# Reading a nanobody's grip on FlgN, one swap at a time

## The starting design and how it sits

The target is FlgN from Alteromonadaceae, a chaperone that helps export parts of the bacterial flagellum. The binder is a nanobody of 113 residues. Both the structures and the changes in binding described here are a computational model's predictions; nothing was observed in an experiment.

Target, FlgN: MSDMRDALNQQQQQLKQLSLVLENELALISARNADALMKLLEDKESLLNDIAEQDRLIARLYPAQEDKHAFEDDIQLIDKLLEECRYRTDINQKAVEQGQLRLAHLRNMIVESRAKESMTYDKTGQTHSGNKGKGISA

Starting design, nanobody: DVQLQASGGGSVQAGGSLRLSCVASQNISSFRFLGWYRQVPGSQRERVALIYAGVILYAGSVEGRFTISRDNAKNSIYLQMNNLKPEDSAVYYCRAAGLGEYWGQGTQVTVSS

Predicted starting complex, target first:
């Protein structure tokens, strides 16, 4: 029982942490900070993997429990914490949709910046990148 | 978006059996919660059965009579209902939940005494 309750409590803490990550995600979407957002999304993915691993631990511990109903409240709390995460995920999705054109524009700026770097290198030592801002060869 | 299509309801006499099915439009393996709920008019929707991380829980009123199962290959959730009682009459809704939450449209179960 204590091992199973500890595993469920850990999952509860992981979902609380996920809610904070989702809150930070919104802040970075709003700030249009693509580099920080990509780094946060890596942390989010790592946390989701930890949550999935905790699910497997819970599944391994559950068959040995004599009173299988002893954990209904803990599981119901997990469902409720997940509801908060869904709420924040919905908000973040709407924020991305509202700013989708801006994110595409930022992506295009990065691509244009690399093209300018390529043309700069070509001007210093190469002729196969043309002088009209295109014509980049492999 | 995931869509859930519930089916298998109908009318049976007390003591009879029904098997409810719920087919998802997308892969169900990533949802943390899969379940069946029921509602009679004027009452709150109640949890009948759920699957969470390999844990299966039943409402006390249906334990031993109902069996929830899943088939990930068919993107389907099932509820086998045996020894049905008039108190089991309700609209049954399937649910899939994770970072999204999706409900089936419901399927009516009517048990006559």
């Amino acid at each position: 029982m204590s091992d199973m309750r500890d595993a469920l409590n850990q999952q509860q803490q992981q979902l609380k942490q996920l809610s904070l990550v989702l809150e930070n995600e919104l802040a970075l979407i709003s700030a249009r900070n693509a580099d920080a957002l990509m780094k946060l999304l890596e942390d989010k993915e790592s946390l989701l993997n930890d949550i999935a691993e905790q699910d497997r631990l819970i599944a391994r511990l559950y068959p040995a429990q004599e009173d299988k109903h002893a954990f209904e409240d803990d599981i119901q709390l997990i469902d409720k914490l997940l509801e908060e995460c869904r709420y924040r995920t919905d908000i973040n999705q709407k924020a991305v949709e509202q700013g989708q054109l801006r994110l595409a524009h930022l992506r295009n700026m990065i691509v244009e910046s690399r093209a300018k770097e390529s043309m700069t290198y070509d001007k210093t030592g190469q002729t196969h990148s043309g002088n009209k801002g295109k014509g980049i060869s492999a | 978006d995931v869509q859930l299509q519930a089916s298998g309801g109908g009318s049976v006499q007390a003591g009879g059996s029904l098997r409810l099915s719920c087919v998802a439009s997308q892969n169900i393996s990533s949802f943390r919660f899969l379940g069946w709920y029921r509602q009679v008019p004027g009452s709150q929707r109640e949890r009948v059965a759920l699957i969470y991380a390999g844990v299966i829980l039943y409402a006390g009123s249906v334990e031993g009579r109902f069996t929830i199962s899943r088939d990930n290959a068919k993107n389907s959730i099932y509820l086998q209902m045996n020894n049905l009682k008039p108190e089991d009459s309700a609209v049954y809704y399937c649910r899939a939940a994770g970072l999204g939450e999706y409900w089936g449209q419901g399927t009516q179960v009517t048990v006559s005494s």

In the model, the nanobody lies across target helices that offer a greasy strip edged with charge. Binder Phe33 (CDR1) sits among the target's Ile75, Ile78 and Leu82, while binder Tyr52 (CDR2) hydrogen-bonds to target Gln11. Charged pairs frame the site: binder Arg32 with target Asp55, binder Arg95 with target Asp79, and binder Glu101 with target Arg86. The backbone of binder Gly98 also hydrogen-bonds to Arg86.

## CDR loops at the edges and the center

What do G54I in CDR2 and G100K in CDR3 do, together, to predicted affinity for the target?

Result: They reduce it sharply. In the starting design, Gly54 lightly touches the target's Ala59 and Tyr62, and Gly100 grazes Arg86. The model finds no dependable placement for the variant, so there are no new contacts to compare. Lysine brings positive charge toward the positive Arg86, which may contribute. The starting design remains the current lead.

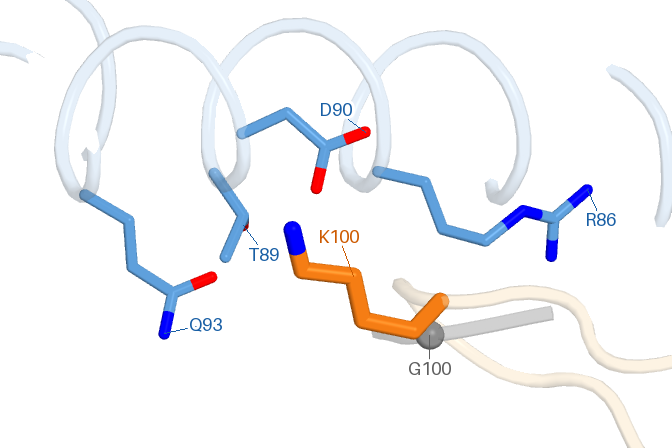
G100K laid onto the earlier design's pose, with the old side chain in gray, the new one in orange and the target's Arg86, Thr89, Asp90 and Gln93 in blue. In every panel, a dashed line is a polar contact in that particular model; the discussion ignores those that don't recur across predictions.

How should the design with F33L (CDR1) and L57F (CDR2) be ranked against the current lead in predicted binding?

Result: Far below it. Phe33 starts out against the target's Ile75, Ile78, Asp79 and Leu82, and Leu57 against Glu72 and Ile75. Again the model offers no trustworthy pose. Leucine is smaller than phenylalanine and has no ring, so it probably fills the greasy pocket less well, but the two swaps can't be separated. The lead is unchanged.

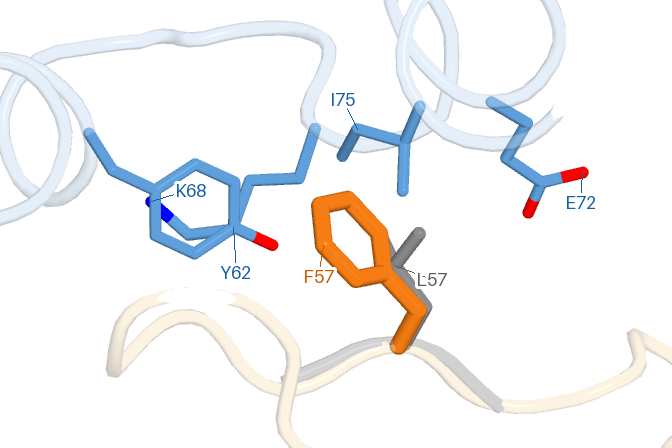
L57F laid onto the earlier design's pose, near the target's Tyr62, Lys68, Glu72 and Ile75.

## Where CDR1 meets the tip of CDR3

Do R32M (CDR1) and L99F (CDR3) disrupt the binder's predicted association with the target?

Result: No, association is expected to improve. Arg32 gives up its salt bridge with target Asp55, and Met32 rests on Ile51 and Leu82 instead. Leu99 made only light contacts, whereas Phe99 nestles among the target's Leu15, Leu18, Leu48, Ile51 and Leu82. A larger aromatic side chain plausibly suits that greasy groove, though the pair was tested together. Both swaps carry forward into the new current lead.

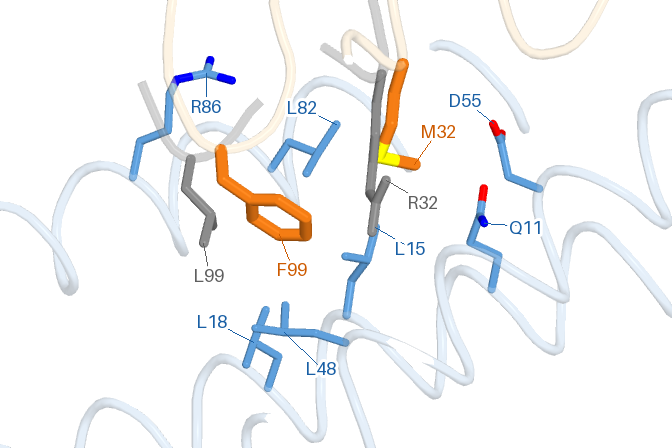
R32M and L99F beside the target's Gln11, Leu15, Leu18, Leu48, Asp55, Leu82 and Arg86.

## Gly98 and its CDR2 partners

True or false: with G54W (CDR2) and G98Q (CDR3), the binder is no longer predicted to bind as well as the current lead.

Result: True, it is predicted to bind much less well. The modelled binder moves to a different place, where Trp54 meets the target's Ile29, Arg32, Ala34 and Leu37. Gln98 hydrogen-bonds to target Gln93, but the old backbone bond from Gly98 to Arg86 is gone. Tryptophan's bulk may not fit where glycine sat. The lead stands.

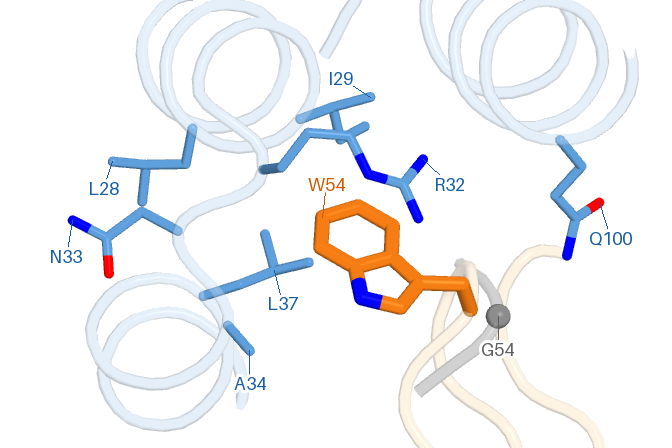
G54W in its new pose, with the old binder laid over it, near the target's Leu28, Ile29, Arg32, Asn33, Ala34, Leu37 and Gln100.

Would L57Y (CDR2) and G98E (CDR3) likely compromise the binder's predicted hold on the target?

Result: Yes, severely. Leu57 had been lying against target Glu72; Tyr57 now hydrogen-bonds to the backbone of target Ala34 and touches Met38, in another pose altogether. Glu98 only brushes Thr89, and the backbone bond to Arg86 is lost. Glycine is the most flexible residue, so replacing it may cost the loop a shape it needs. Neither swap is kept.

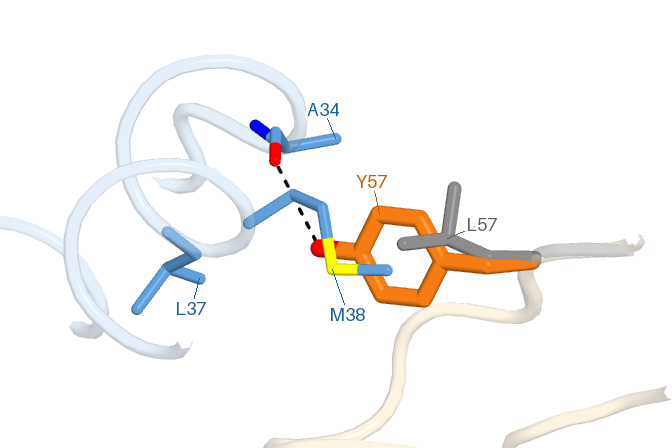
L57Y in its new pose, with the old binder laid over it, near the target's Ala34, Leu37 and Met38.

## The greasy groove and the outer rim

Is predicted binding to the target preserved with M32F (CDR1) and F99I (CDR3)?

Result: No, it is greatly reduced. Phe32 keeps the target's Ile51 and Leu82 and adds Asp55, so position 32 loses no partners. Position 99 does: Phe99 touched five groove residues, and Ile99 keeps only Leu48. The smaller side chain probably leaves the groove underfilled. Met32 and Phe99 stay in the lead.

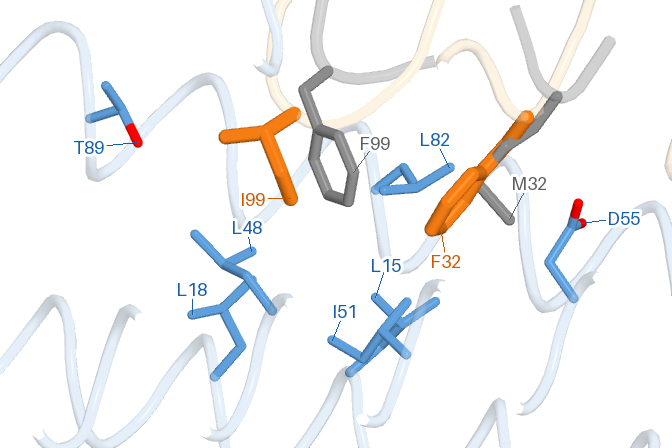
M32F and F99I beside the target's Leu15, Leu18, Leu48, Ile51, Asp55, Leu82 and Thr89.

What do L50E (CDR2) and G100S (CDR3) do to predicted affinity for the target?

Result: They raise it. The direct contacts don't explain why. Leu50 had no lasting contact, and Glu50 places a negative charge near the negative Asp79 of the target. Ser100, like Gly100, only grazes Arg86. Around them, binder Arg47 switches its salt bridge from target Glu72 to Asp79, and Leu57 regains Ile75. Both swaps join the current lead.

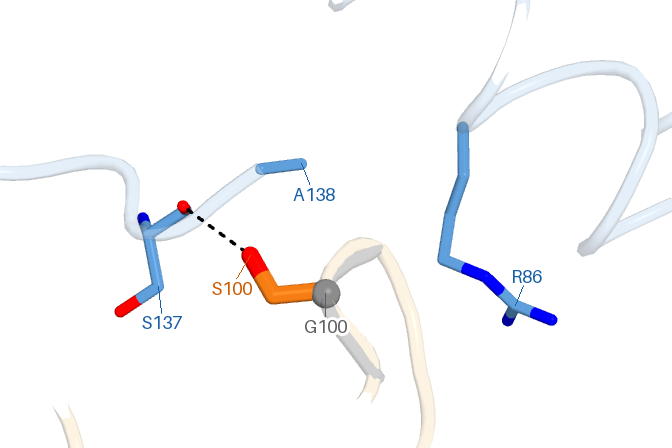
G100S beside the target's Arg86, Ser137 and Ala138.

## Position 52 and the residues around it

How should the design with Y52M (CDR2) and G98A (CDR3) be ranked against the current lead in predicted binding?

Result: Far below it. Tyr52 had a hydrogen bond to target Gln11 and contacts with Ile58, Ile75 and Ile78; in a different pose, Met52 meets only Leu48. Ala98 has no lasting target contact, and the backbone bond to Arg86 disappears. Methionine lacks an aromatic ring, which may matter here, but either swap could be responsible. The lead holds.

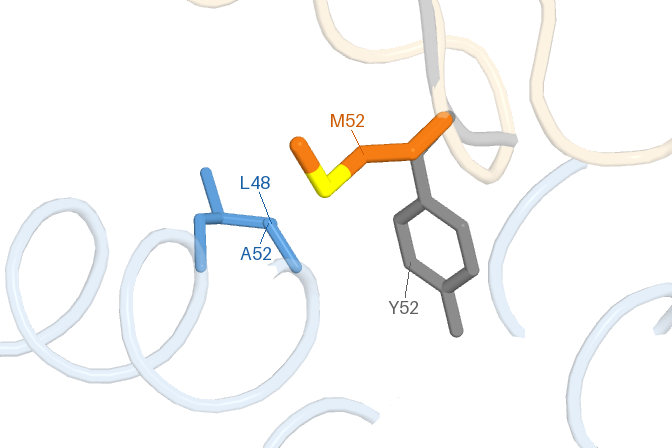
Y52M in its new pose, with the old binder laid over it, near the target's Leu48 and Ala52.

Do M32F (CDR1) and F99I (CDR3), now placed on the newer lead, disrupt the predicted association?

Result: Yes, strongly. Phe32 adds target Ile51 to the Leu82 contact Met32 already had, and binder Ala53 gains Ala59. Yet Ile99 again keeps only Leu48 of the groove, and the salt bridge between binder Arg47 and target Asp79 is lost. As before, isoleucine is probably too small to replace the phenylalanine. The lead is unaltered.

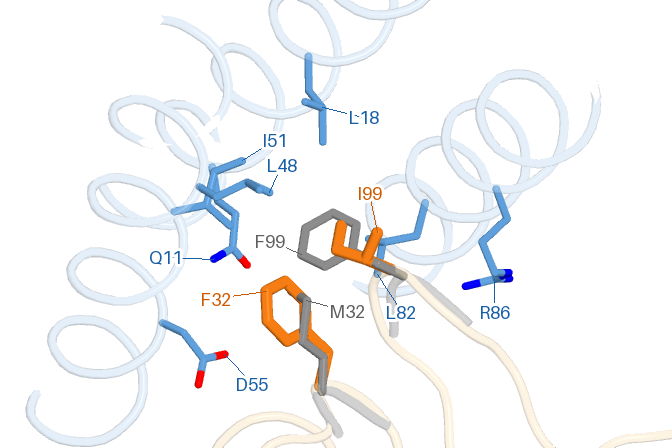
M32F and F99I on the newer lead, beside the target's Gln11, Leu18, Leu48, Ile51, Asp55, Leu82 and Arg86.

True or false: with M32W (CDR1), Y52F (CDR2) and R95Y (CDR3), the binder is no longer predicted to bind as well as the current lead.

Result: True, it is predicted to bind far less well. No reliable pose emerges, so only the old contacts can be read: Met32 on target Leu82, Tyr52 with Gln11 and three isoleucines, and Arg95 in a salt bridge with Asp79. Tyrosine is neutral and can't replace that salt bridge, a likely but unisolated cost. All three swaps are dropped.

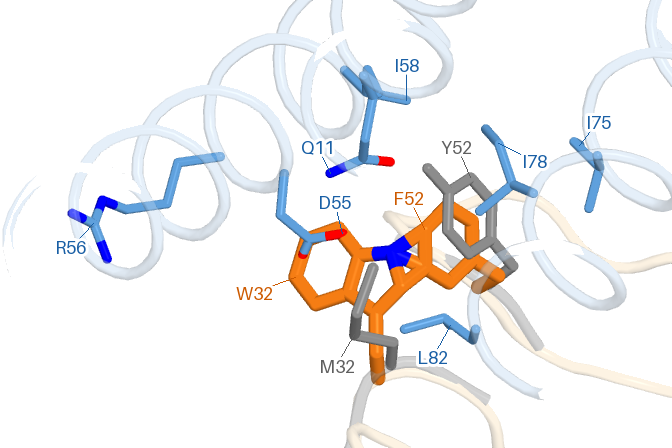
M32W and Y52F laid onto the earlier design's pose, near the target's Gln11, Asp55, Arg56, Ile58, Ile75, Ile78 and Leu82.

Would M32V (CDR1) and F99I (CDR3) likely compromise the predicted hold on the target?

Result: Yes, plainly. Val32 leaves target Leu82 for Asp55, and Ile99 is once more left with Leu48 alone. Binder Tyr52 trades its hydrogen bond to Gln11 for one to Asp55, while Arg47 loses its salt bridge with Asp79. Both new side chains are smaller than the old ones, so less greasy surface is probably covered. The lead keeps its place.

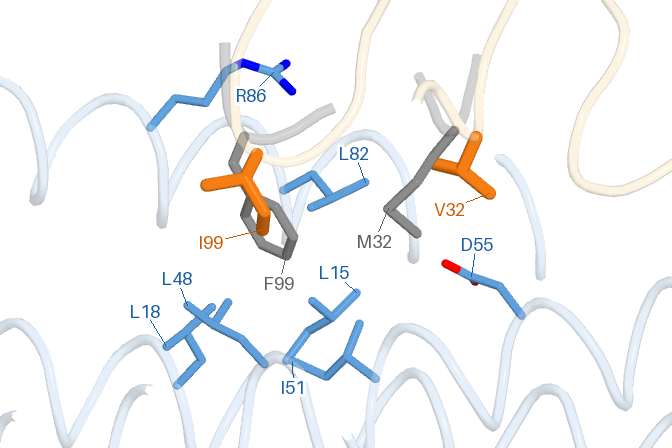
M32V and F99I beside the target's Leu15, Leu18, Leu48, Ile51, Asp55, Leu82 and Arg86.

## The Arg86 corner and the loops beside it

Is predicted binding preserved with F33R (CDR1) and E101Y (CDR3)?

Result: No, it falls steeply. The binder is modelled elsewhere, with Arg33 against target Leu41 and in a salt bridge with Glu45. Tyr101 finds no stable partner, whereas Glu101 had a salt bridge with target Arg86. Putting a charge where Phe33 met greasy residues is a likely problem, as is losing Glu101's charge. Neither swap is carried forward.

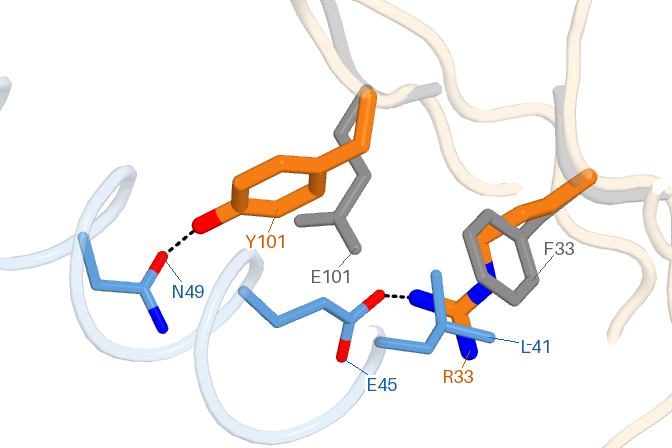
F33R in its new pose, with the old binder laid over it, near the target's Leu41, Glu45 and Asn49.

What do E50L (CDR2) and F99L (CDR3) do to predicted affinity for the target?

Result: They reduce it, though not drastically. Leu50 removes a negative charge from beside target Asp79 and barely reaches Ile75. Leu99 keeps Leu18 and Leu82 and picks up Glu117, but loses Leu15, Leu48 and Ile51. Leucine's smaller size may explain the thinner coverage, though the pairing hides each swap's share. Glu50 and Phe99 remain.

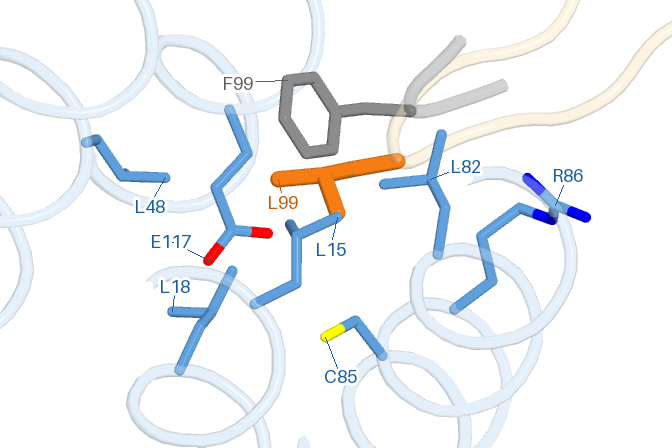
F99L beside the target's Leu15, Leu18, Leu48, Leu82, Cys85, Arg86 and Glu117.

How should the design with S100N and E101W, both in CDR3, be ranked against the current lead in predicted binding?

Result: Far below it. Trp101 still lies against target Arg86 and adds Glu83, but it is uncharged and can't form the salt bridge Glu101 made. Asn100 loses even the slight touch of Ser100. Nearby, the backbone bond from Gly98 to Arg86 goes, and Phe99 slips off Leu15. The lead is kept.

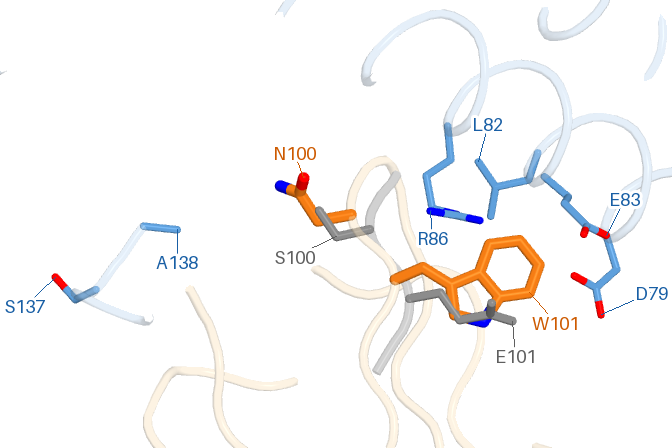
S100N and E101W beside the target's Asp79, Leu82, Glu83, Arg86, Ser137 and Ala138.

Do A53L and V55Y (CDR2) with E101K (CDR3) disrupt the predicted association?

Result: Yes, badly. Leu53 swaps firm contacts with the target's Asp55 and Ile58 for faint ones elsewhere. Tyr55 leaves Tyr62 and Ile75 to hydrogen-bond with Glu25 and Lys44. Lys101 has the wrong charge to pair with Arg86, a probable contributor among three changes. Binder Glu63 also loses its hydrogen bond to target His69. The lead survives intact.

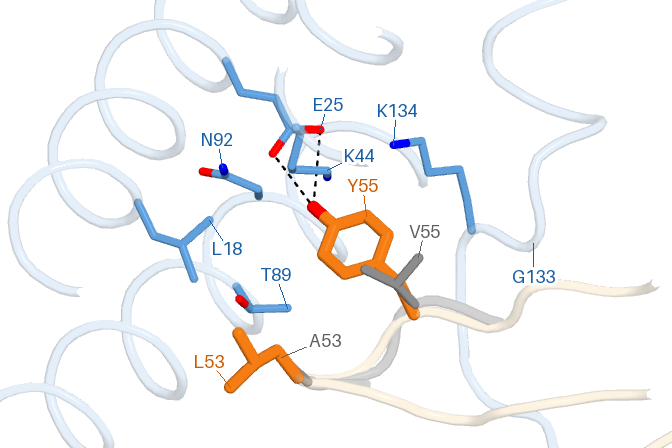
A53L and V55Y in the new pose, with the old binder laid over it, near the target's Leu18, Glu25, Lys44, Thr89, Asn92, Gly133 and Lys134.

## The CDR2 face

True or false: with E50L, Y52F and I56E, all in CDR2, the binder is no longer predicted to bind as well as the current lead.

Result: False; it is predicted to bind better. Phe52 gives up the hydrogen bond to target Gln11 and settles among Leu8, Ile58, Tyr62 and Ile75, a greasy setting that plausibly suits a ring without a hydroxyl. Leu50, the starting residue restored, and Glu56 make no lasting contact. Binder Ala53 gains Ala59 and Tyr62, and Val55 gains Pro63. All three swaps enter the lead, with credit shared.

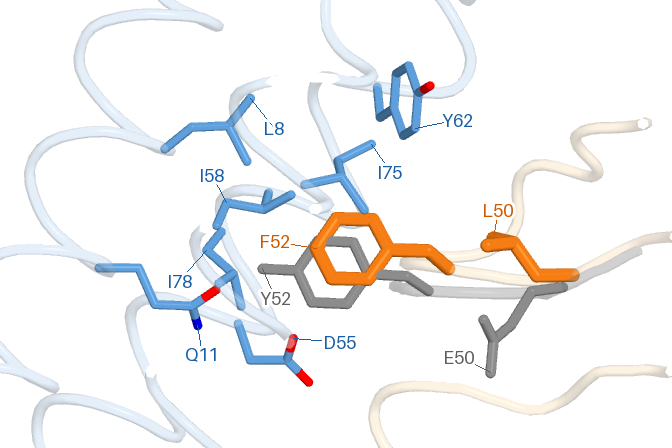
E50L and Y52F beside the target's Leu8, Gln11, Asp55, Ile58, Tyr62, Ile75 and Ile78.

Would A53G and L57H (CDR2) with F99L (CDR3) likely compromise the predicted hold on the target?

Result: Unlikely; the hold is expected to stay about the same. Gly53 touches its old neighbors more lightly, and Leu99 keeps only Leu18 and Leu82 of the groove. Against that, His57 leaves target Lys68 to hydrogen-bond with Tyr62, and Met32 reaches Gln11. These gains may offset the losses. With no predicted advantage, the swaps are not adopted.

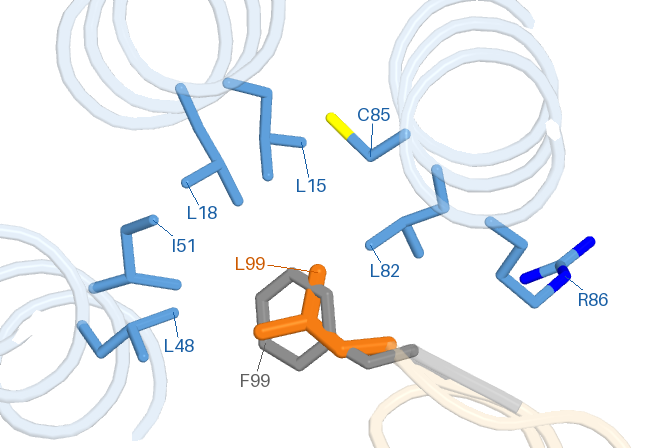
F99L beside the target's Leu15, Leu18, Leu48, Ile51, Leu82, Cys85 and Arg86.

The overall best is therefore the lead carrying R32M, Y52F, I56E, L99F and G100S relative to the start, and it is predicted to bind far better than the starting design.

Final design, nanobody: DVQLQASGGGSVQAGGSLRLSCVASQNISSFMFLGWYRQVPGSQRERVALIFAGVELYAGSVEGRFTISRDNAKNSIYLQMNNLKPEDSAVYYCRAAGFSEYWGQGTQVTVSS

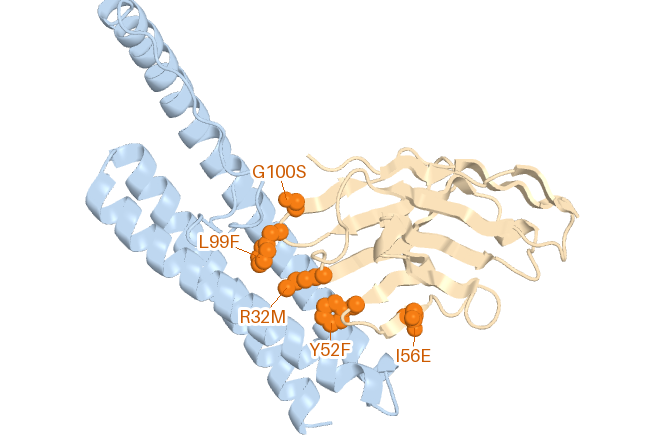
The whole final complex, with the target in pale blue, the binder in pale orange and the side chains that differ from the start as orange spheres.

## What this target wants from a binder

The predictions favor a greasy center held by charged edges. At binder position 33, phenylalanine is the side chain to keep: leucine and arginine both appear in designs that fall far behind. At 52, an aromatic ring looks right. Phenylalanine features in one failure and one success, so its company matters.

Position 99 favors a broad, greasy side chain for the groove around the target's Leu18, Leu48 and Leu82. Phenylalanine covers it best; isoleucine loses all three times, always alongside a change at 32, while leucine is once worse and once level. Methionine serves well at 32, though its alternatives were never tested alone.

At the rim, glutamate at 101 suits the target's Arg86, and tyrosine, tryptophan and lysine all accompany large losses. Arginine at 95 pairs with Asp79 and is best left alone, on thinner evidence. Glycine at 98 is worth protecting, since every replacement coincides with losing its backbone bond to Arg86. Bulk at position 54 is also best avoided.

Positions 50, 56 and 100 have little direct contact in the final design, so their part in the gains remains unclear. No swap was tested alone, so these are leanings, not rules.